# Design review of a nanobody against inorganic triphosphatase

A glutamate on a strand near the N-terminus of Acetivibrio thermocellus inorganic triphosphatase marks this site, offering the starting nanobody both a charged side chain and a backbone to pair with. All structures and binding changes here are computed predictions, not measurements.

Target sequence: MGKEIEKKFIVSGDAYKSLAKGVLYRQGYIFFDKDKSVRVRVFNDKGYLTVKGTSTGISRLEYEYEIPVGEANEILEYLCEKPVIEKLRYKFQFEGFTWEVDEFLGENEGLVIAEIELPDENAVFKKPDWIGREVTGDPRYLNSNLVKNPYKNFKE

Starting nanobody: QVQLVESGGALVQPGGSLRLSCAASGFIFGLHAMRWYRQAPGKEREWVAGIDSEGGFESYEDSVKGRFTISRDDARNTVYLQMNSLKPEDTAVYYCAKGQDFLSDDKLLYWGQGTQVTVSS

Backbone model:
Amino acid sequence: MGKEIEKKFIVSGDAYKSLAKGVLYRQGYIFFDKDKSVRVRVFNDKGYLTVKGTSTGISRLEYEYEIPVGEANEILEYLCEKPVIEKLRYKFQFEGFTWEVDEFLGENEGLVIAEIELPDENAVFKKPDWIGREVTGDPRYLNSNLVKNPYKNFKE
Amino acid sequence: QVQLVESGGALVQPGGSLRLSCAASGFIFGLHAMRWYRQAPGKEREWVAGIDSEGGFESYEDSVKGRFTISRDDARNTVYLQMNSLKPEDTAVYYCAKGQDFLSDDKLLYWGQGTQVTVSS
Repeated sequence: MGKEIEKKFIVSGDAYKSLAKGVLYRQGYIFFDKDKSVRVRVFNDKGYLTVKGTSTGISRLEYEYEIPVGEANEILEYLCEKPVIEKLRYKFQFEGFTWEVDEFLGENEGLVIAEIELPDENAVFKKPDWIGREVTGDPRYLNSNLVKNPYKNFKE
Repeated sequence: QVQLVESGGALVQPGGSLRLSCAASGFIFGLHAMRWYRQAPGKEREWVAGIDSEGGFESYEDSVKGRFTISRDDARNTVYLQMNSLKPEDTAVYYCAKGQDFLSDDKLLYWGQGTQVTVSS
């Protein structure tokens, strides 16, 4: 089994902002389906192109290149599925584990998701008090699905 | 194409030290968290240590805390595992692994071929 073990949680409040500096991150998909994706990312004034293929039983094909940031921005504006994903990403250490908090912007504004990466499915870990309900495995929070059905459209 | 090549495994006596290296290519190394896993005979592969891409936040499985140190050299596209105070239960094949960034919808790990560490008197 060659997959990361992680859990996702809804976050409330803004306490995470004091733990790290948020990094603005923009990503768009030129193309994606169940078998492959082509995406462009911009952060820290750099652009990146990533092409990923289907798992073939041995490994997944992946190609990743730095590209001129001006061209990455044009691709995000004109050639990617809309909306692009925009978020501030915070990383910090808490009780022996690295947490990543994504504060979504734009069409997904209001959504804040925390992730923790775990050594195994049964690992015991402490959570900051502002970590809310677990949403691990809920497909609505996948990045490709947030493009198709942004958070602003979630039904309560 | 992602490639990860581990080296530095050897036979050592209990209490000894080893430094493992993992040479990476086929991706932009500085953008990705890196990890070490190990697999003892007849056991499942288990996580040992991880280091993130941005400041080297380190994390360790409890049984290796204080004895093992993960580090990275982004200029050389290499991740290391310094193993001190080695014990017979550390005997395993050690694997370097690359994960996915948070924006990926799947969580597939990429593995190296492994390097054998044997701790025996």

Numbering is sequential along each chain and follows no antibody scheme. Each mutant is built on and compared with the reference, the best design so far, initially the starting nanobody.

Mutant 1. The variant with I28L, L31Y and G99R is predicted to have slightly lower affinity. In CDR1, Y31 adds contact with target R41, but L28 loses target Y65 and a backbone hydrogen bond to E64. New salt bridges from R99 to target E100 and E117 bring no net gain.

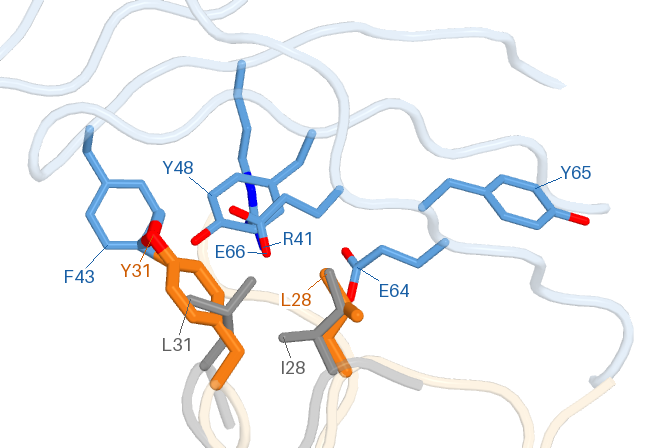
I28L and L31Y near target R41, Y48 and E64, with old side chains gray, new ones orange and target residues blue. Each close-up shows one of several predicted models, with close polar atoms joined by dashes; some don't hold up in repeat predictions, and the text doesn't count them.

Mutant 2. Under A33K, E58T and L103D, predicted affinity moves upward, and this becomes the reference. K33 forms a salt bridge with target E117, and the T58 backbone bonds to target Q93. D103 turns leucine's packing into hydrogen bonds with target Q27 and N143 and a salt bridge with R41. Better charge matching plausibly helps, though no replacement is tested alone.

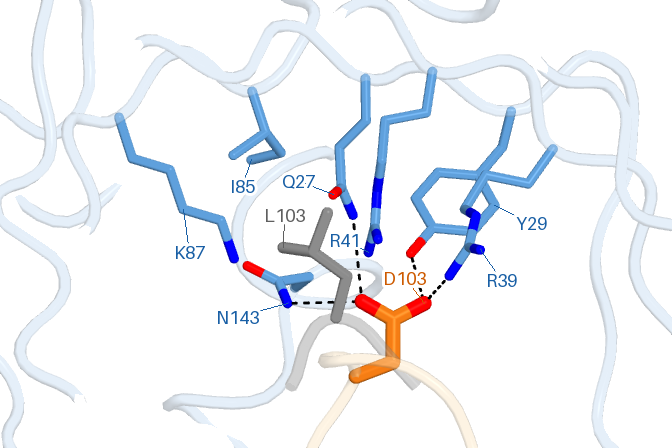
L103D among target Q27, R39, R41 and N143.

Mutant 3. Put simply, F57L, D105Y and D106I make the modelled binder stick more tightly, and all three carry forward. L57 keeps target F92, Q93 and T98 but leaves K91. Y105 pairs backbones with target E6 and lies against T136 and G137, while I106 trades a salt bridge with target R60 for contact with K3. Extended strand pairing may help, but the pose also shifts, so credit cannot be assigned.

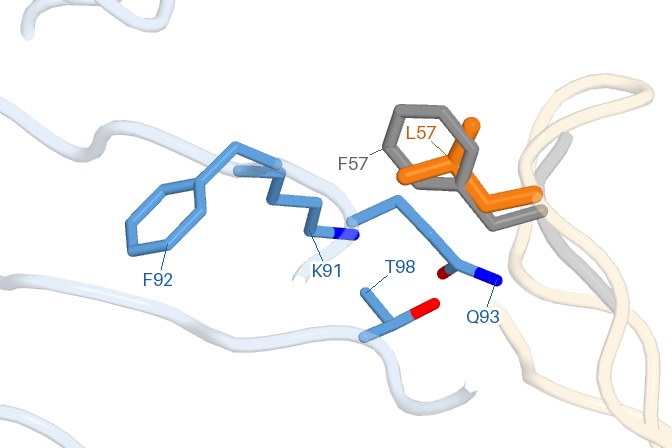
F57L beside target K91, F92, Q93 and T98.

Mutant 4. With M34P, L57F and Q100S, the binder is predicted to bind more weakly than the reference. F57 regains target K91, position 100 stays peripheral, and binder K33 and K107 lose their salt bridges to target E117. Position 34 has no stable target contact either way, so any harm from proline is probably structural.

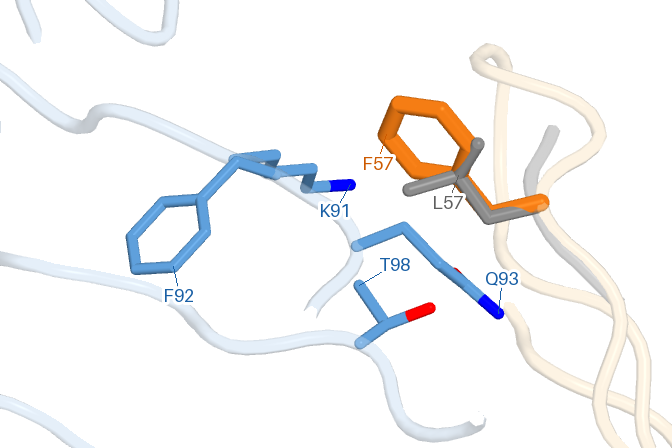
L57F beside target K91, F92, Q93 and T98.

Mutant 5. The computed binding change for I28T, K33R and F102Y is a decrease. R33 keeps the salt bridge to target E117, and Y102 rests on target R60 as phenylalanine does. The smaller T28 loses target Y65, E66 and the backbone bond to E64, making it a likely but unproven cause.

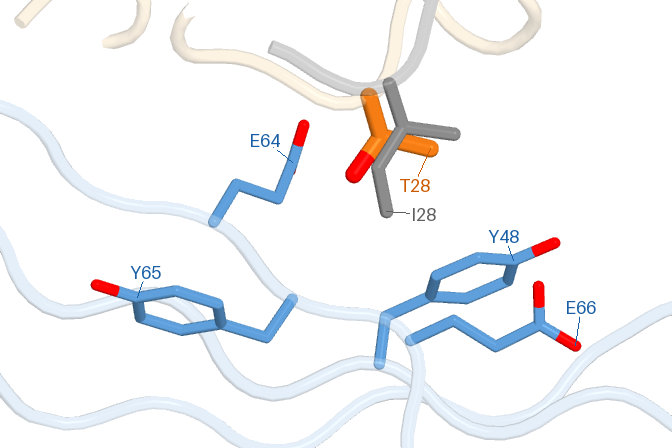
I28T against target Y48, E64, Y65 and E66.

Mutant 6. I28W seems to diminish predicted affinity. Tryptophan still meets target Y48, E64 and E66 but gives up Y65 and the backbone bond to E64. This single replacement suggests that isoleucine's shape matters more here than hydrophobic bulk.

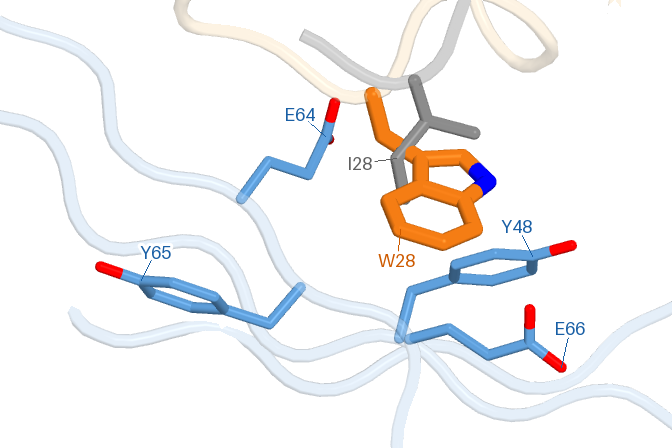
I28W against target Y48, E64, Y65 and E66.

Mutant 7. The combination of I28T, F102Y and L109Y is modelled as sharply affinity-lowering. T28 loses its packing and only bonds to the target E64 backbone. Y102 moves from target R60 to G53, T54, I58 and S59. Y109 keeps its backbone pairing and bonds to target E4, but no longer covers G2 and K3. Weakening two packed patches together may explain the large drop.

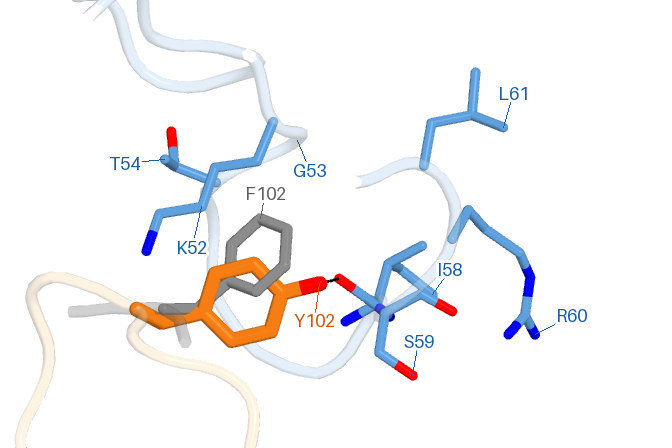
F102Y near target G53, T54, I58, S59 and R60.

Mutant 8. Under L57F, Q100D and F102D, computed affinity moves downward. F57 adds target K91, D100 forms salt bridges with target K52 and R60, and D102 leaves R60 for target R39 and R41. The pose shifts and binder D101 loses target R39, so the added acids may compete with an existing one.

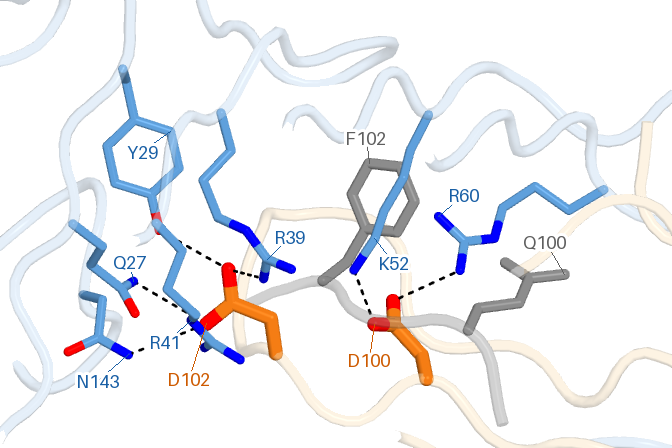
F102D and Q100D near target R39, R41, K52 and R60, with the old binder laid onto the new pose.

Mutant 9. Put simply, L57Q leaves the modelled binder sticking about as before, and the reference stands. Glutamine keeps target Q93 but loses F92 and T98, while binder D52 gains a hydrogen bond to target T98. Leucine's packing therefore looks replaceable.

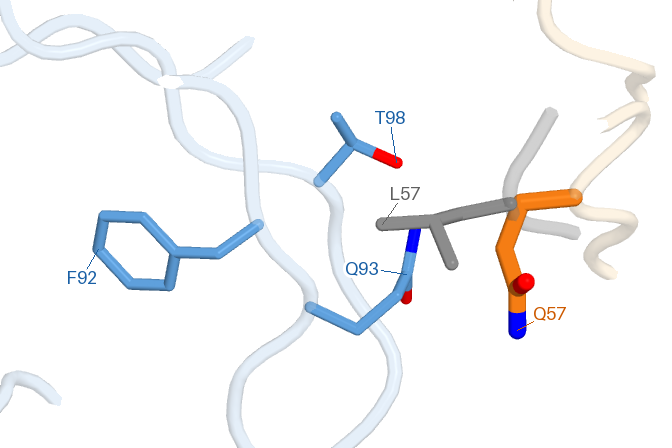
L57Q beside target F92, Q93 and T98.

Mutant 10. With I28A, E54R and Y105K, binding is expected to be weaker than in the reference. A28 retains only target E64. R54 reaches target Y25 and F43 but brings positive charge close to K91. K105 keeps the backbone pairing and adds a salt bridge to target E121. Lost packing and repulsion could both contribute.

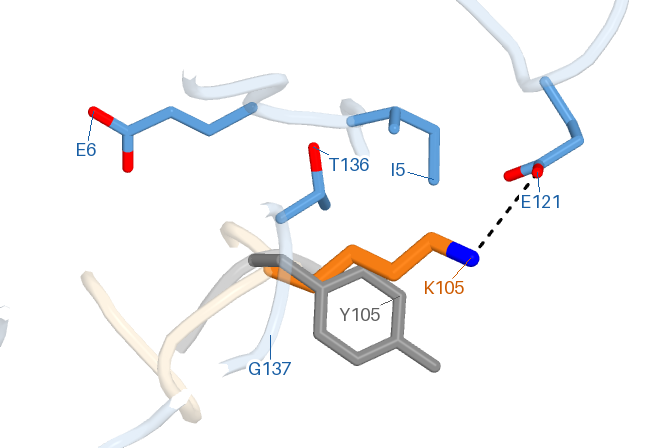
Y105K near target I5, E6, E121 and T136.

Mutant 11. The predicted binding change for F102S is a slight increase, making this the reference. Serine gives up the ring's contact with target R60 and finds no lasting partner. A few polar contacts elsewhere also disappear, so the contacts do not explain the gain.

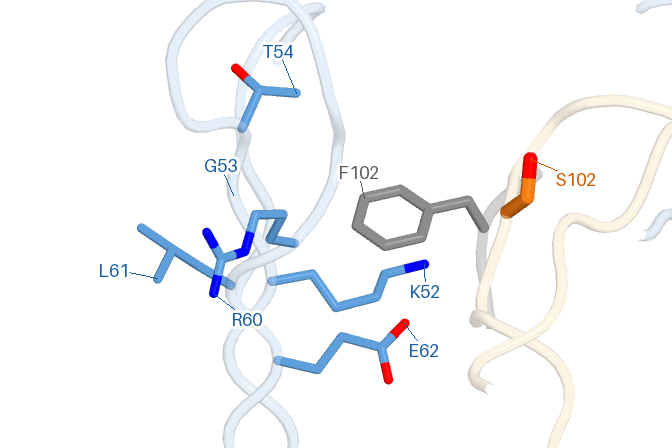
F102S near target K52, R60 and E62.

Mutant 12. I28H, I106H and L109Q seem to diminish modelled affinity greatly. H28 loses target Y48 and E64, and Q109 abandons target G2 and K3, only grazing E4. H106 leaves target K3 for D33, K34, D35 and R60 as the pose shifts. Loosening from the target's N-terminal segment may account for part of the loss.

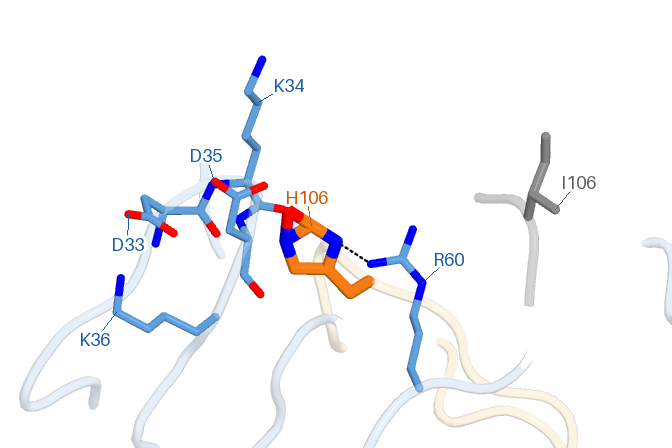
I106H near target D33, K34, D35 and R60, with the old binder laid onto the new pose.

Mutant 13. The variant with L57H, D101K and Y105I is predicted to have lower affinity. H57 trades target K91, F92 and T98 for Q93, while I105 preserves the pairing with target E6. K101 forfeits salt bridges to target R39 and K52 and faces a like charge, so this reversal is the leading suspect.

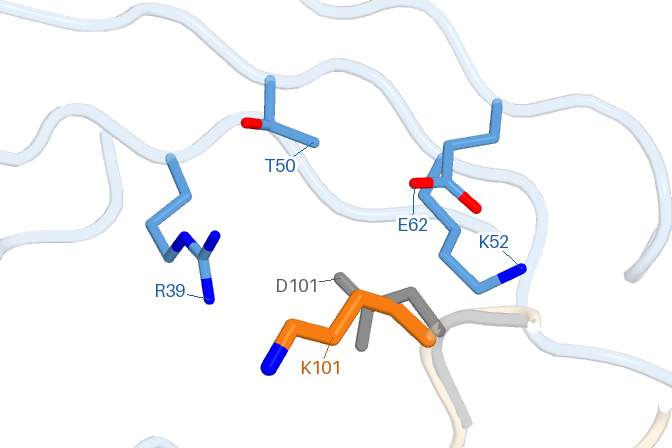
D101K among target R39, T50, K52 and E62.

Mutant 14. Under S53Y, D101Y and L109Q, predicted affinity falls steeply. Y53 loses the hydrogen bond to target K91. Y101 lies against target R39 and K52 but cannot balance their charge, and Q109 loses backbone pairing with target G2 and contact with K3. Any of these losses could matter.

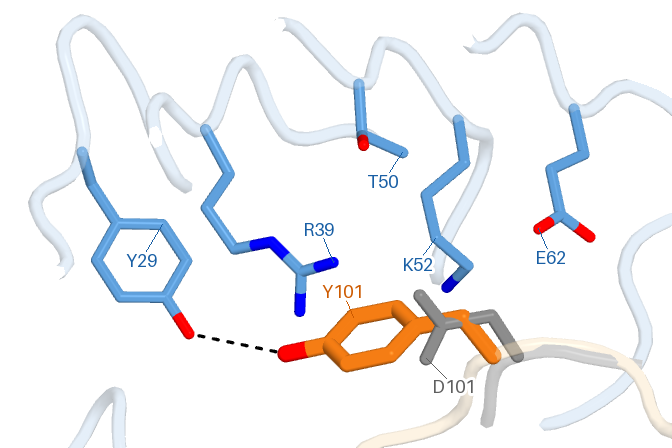
D101Y among target Y29, R39, K52 and E62.

Mutant 15. Put simply, Q100S, K107D and L109D make the modelled binder stick less tightly. Position 100 remains marginal. D107 and D109 lose their backbone pairing with target E4 and G2, turning to K52 and R60 in a shifted pose. Target E4 and E117 probably repel the new acids.

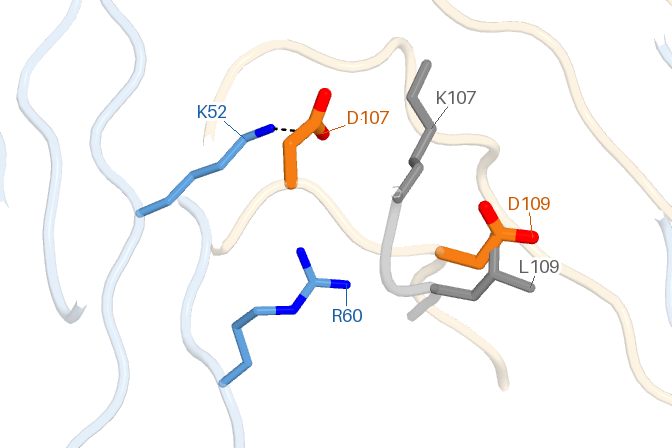
K107D and L109D near target K52 and R60, with the old binder laid onto the new pose.

Mutant 16. With Y105G, the binder is predicted to bind about as strongly as the reference, which keeps tyrosine. Glycine loses target T136 yet still pairs with the E6 backbone, suggesting that this position contributes mainly through its main chain.

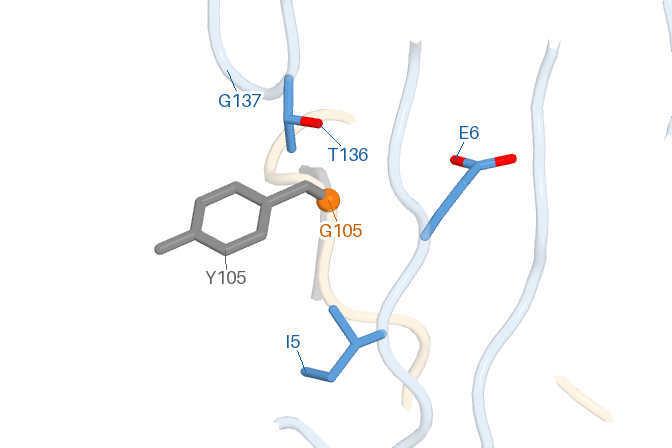
Y105G near target I5, E6, T136 and G137.

Mutant 17. The computed binding change for I28T, I106V and K107R is a decrease. V106 still meets target K3, and R107 keeps lysine's contacts while adding a salt bridge to target E6. More plausible causes are T28 losing target Y48, Y65 and E66, and binder L109 loosening from target G2 and K3.

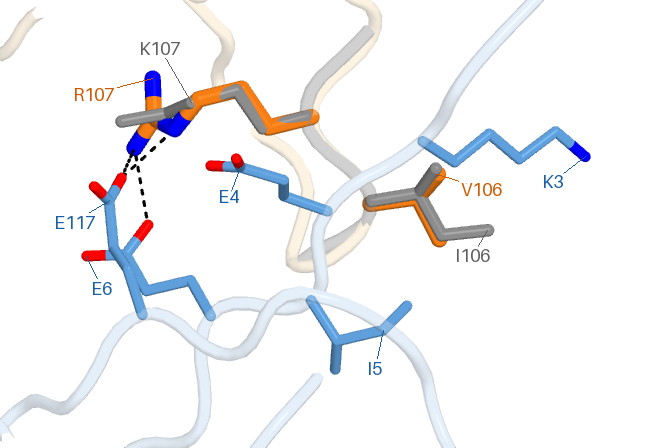
K107R and I106V near target K3, E4, E6 and E117.

Mutant 18. K107Y seems to diminish predicted affinity severely. Tyrosine loses the salt bridge to target E117 and pairs backbones with G2 instead of E4. The pose shifts, and binder R35 and Y37 also lose target E4. The positive charge at 107 may therefore hold CDR3 in register along the strand.

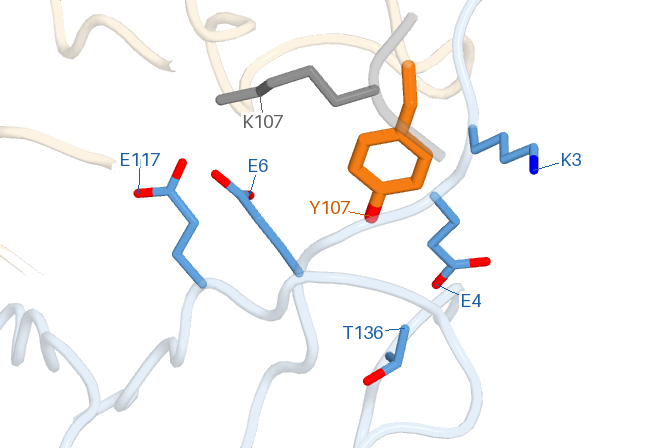
K107Y near target K3, E4, E6 and E117.

Mutant 19. The combination of I28F, L57I and T58S is modelled as affinity-lowering. F28 keeps isoleucine's packing partners but loses the backbone bond to target E64, as tryptophan does. I57 exchanges target K91 and T98 for Q93, and S58 preserves its backbone bond. The lost CDR1 bond may matter, though it is not isolated here.

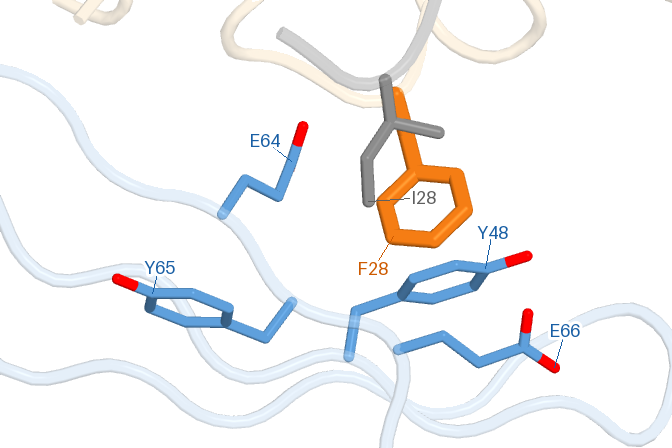
I28F against target Y48, E64, Y65 and E66.

The best design overall is mutant 11, which carries A33K, F57L, E58T, F102S, L103D, D105Y and D106I. It is predicted to bind far better than the start, and its interface is modelled with confidence.

Final nanobody: QVQLVESGGALVQPGGSLRLSCAASGFIFGLHKMRWYRQAPGKEREWVAGIDSEGGLTSYEDSVKGRFTISRDDARNTVYLQMNSLKPEDTAVYYCAKGQDSDSYIKLLYWGQGTQVTVSS

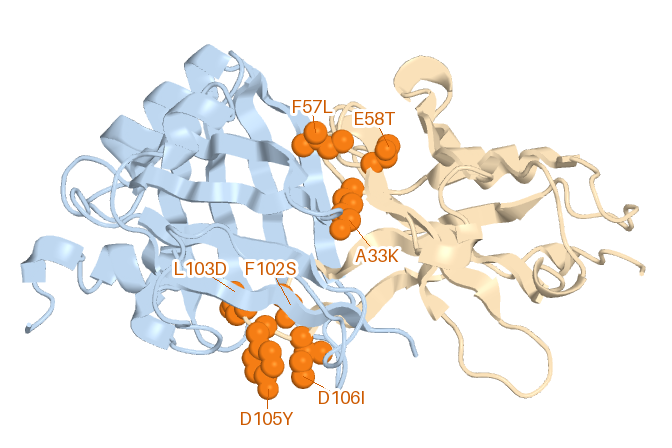
The final complex, with the target pale blue, the binder pale orange and side chains that differ from the start as orange spheres.

The predictions favor a binder whose CDR3 runs along the target's N-terminal segment, with positions 105, 107 and 109 pairing backbones with target E6, E4 and G2. They prefer a positive side chain at 107 and leucine at 109. Binder K33 and R35 complement the acidic patch of target E4 and E117, while an acid at binder 101 suits target R39 and K52. In CDR1, isoleucine at 28 best combines packing around target Y48 with a backbone bond to E64.

Binder 57 tolerates glutamine, 105 tolerates glycine, and 102 slightly prefers serine to phenylalanine. The clearest things to avoid are tyrosine at 107 and tryptophan at 28, each tested alone. Combined mutants also argue against shrinking 28, removing the acid at 101, or placing acids at 107 and 109. Extra salt bridges are not favored when they cost existing packing or backbone pairing.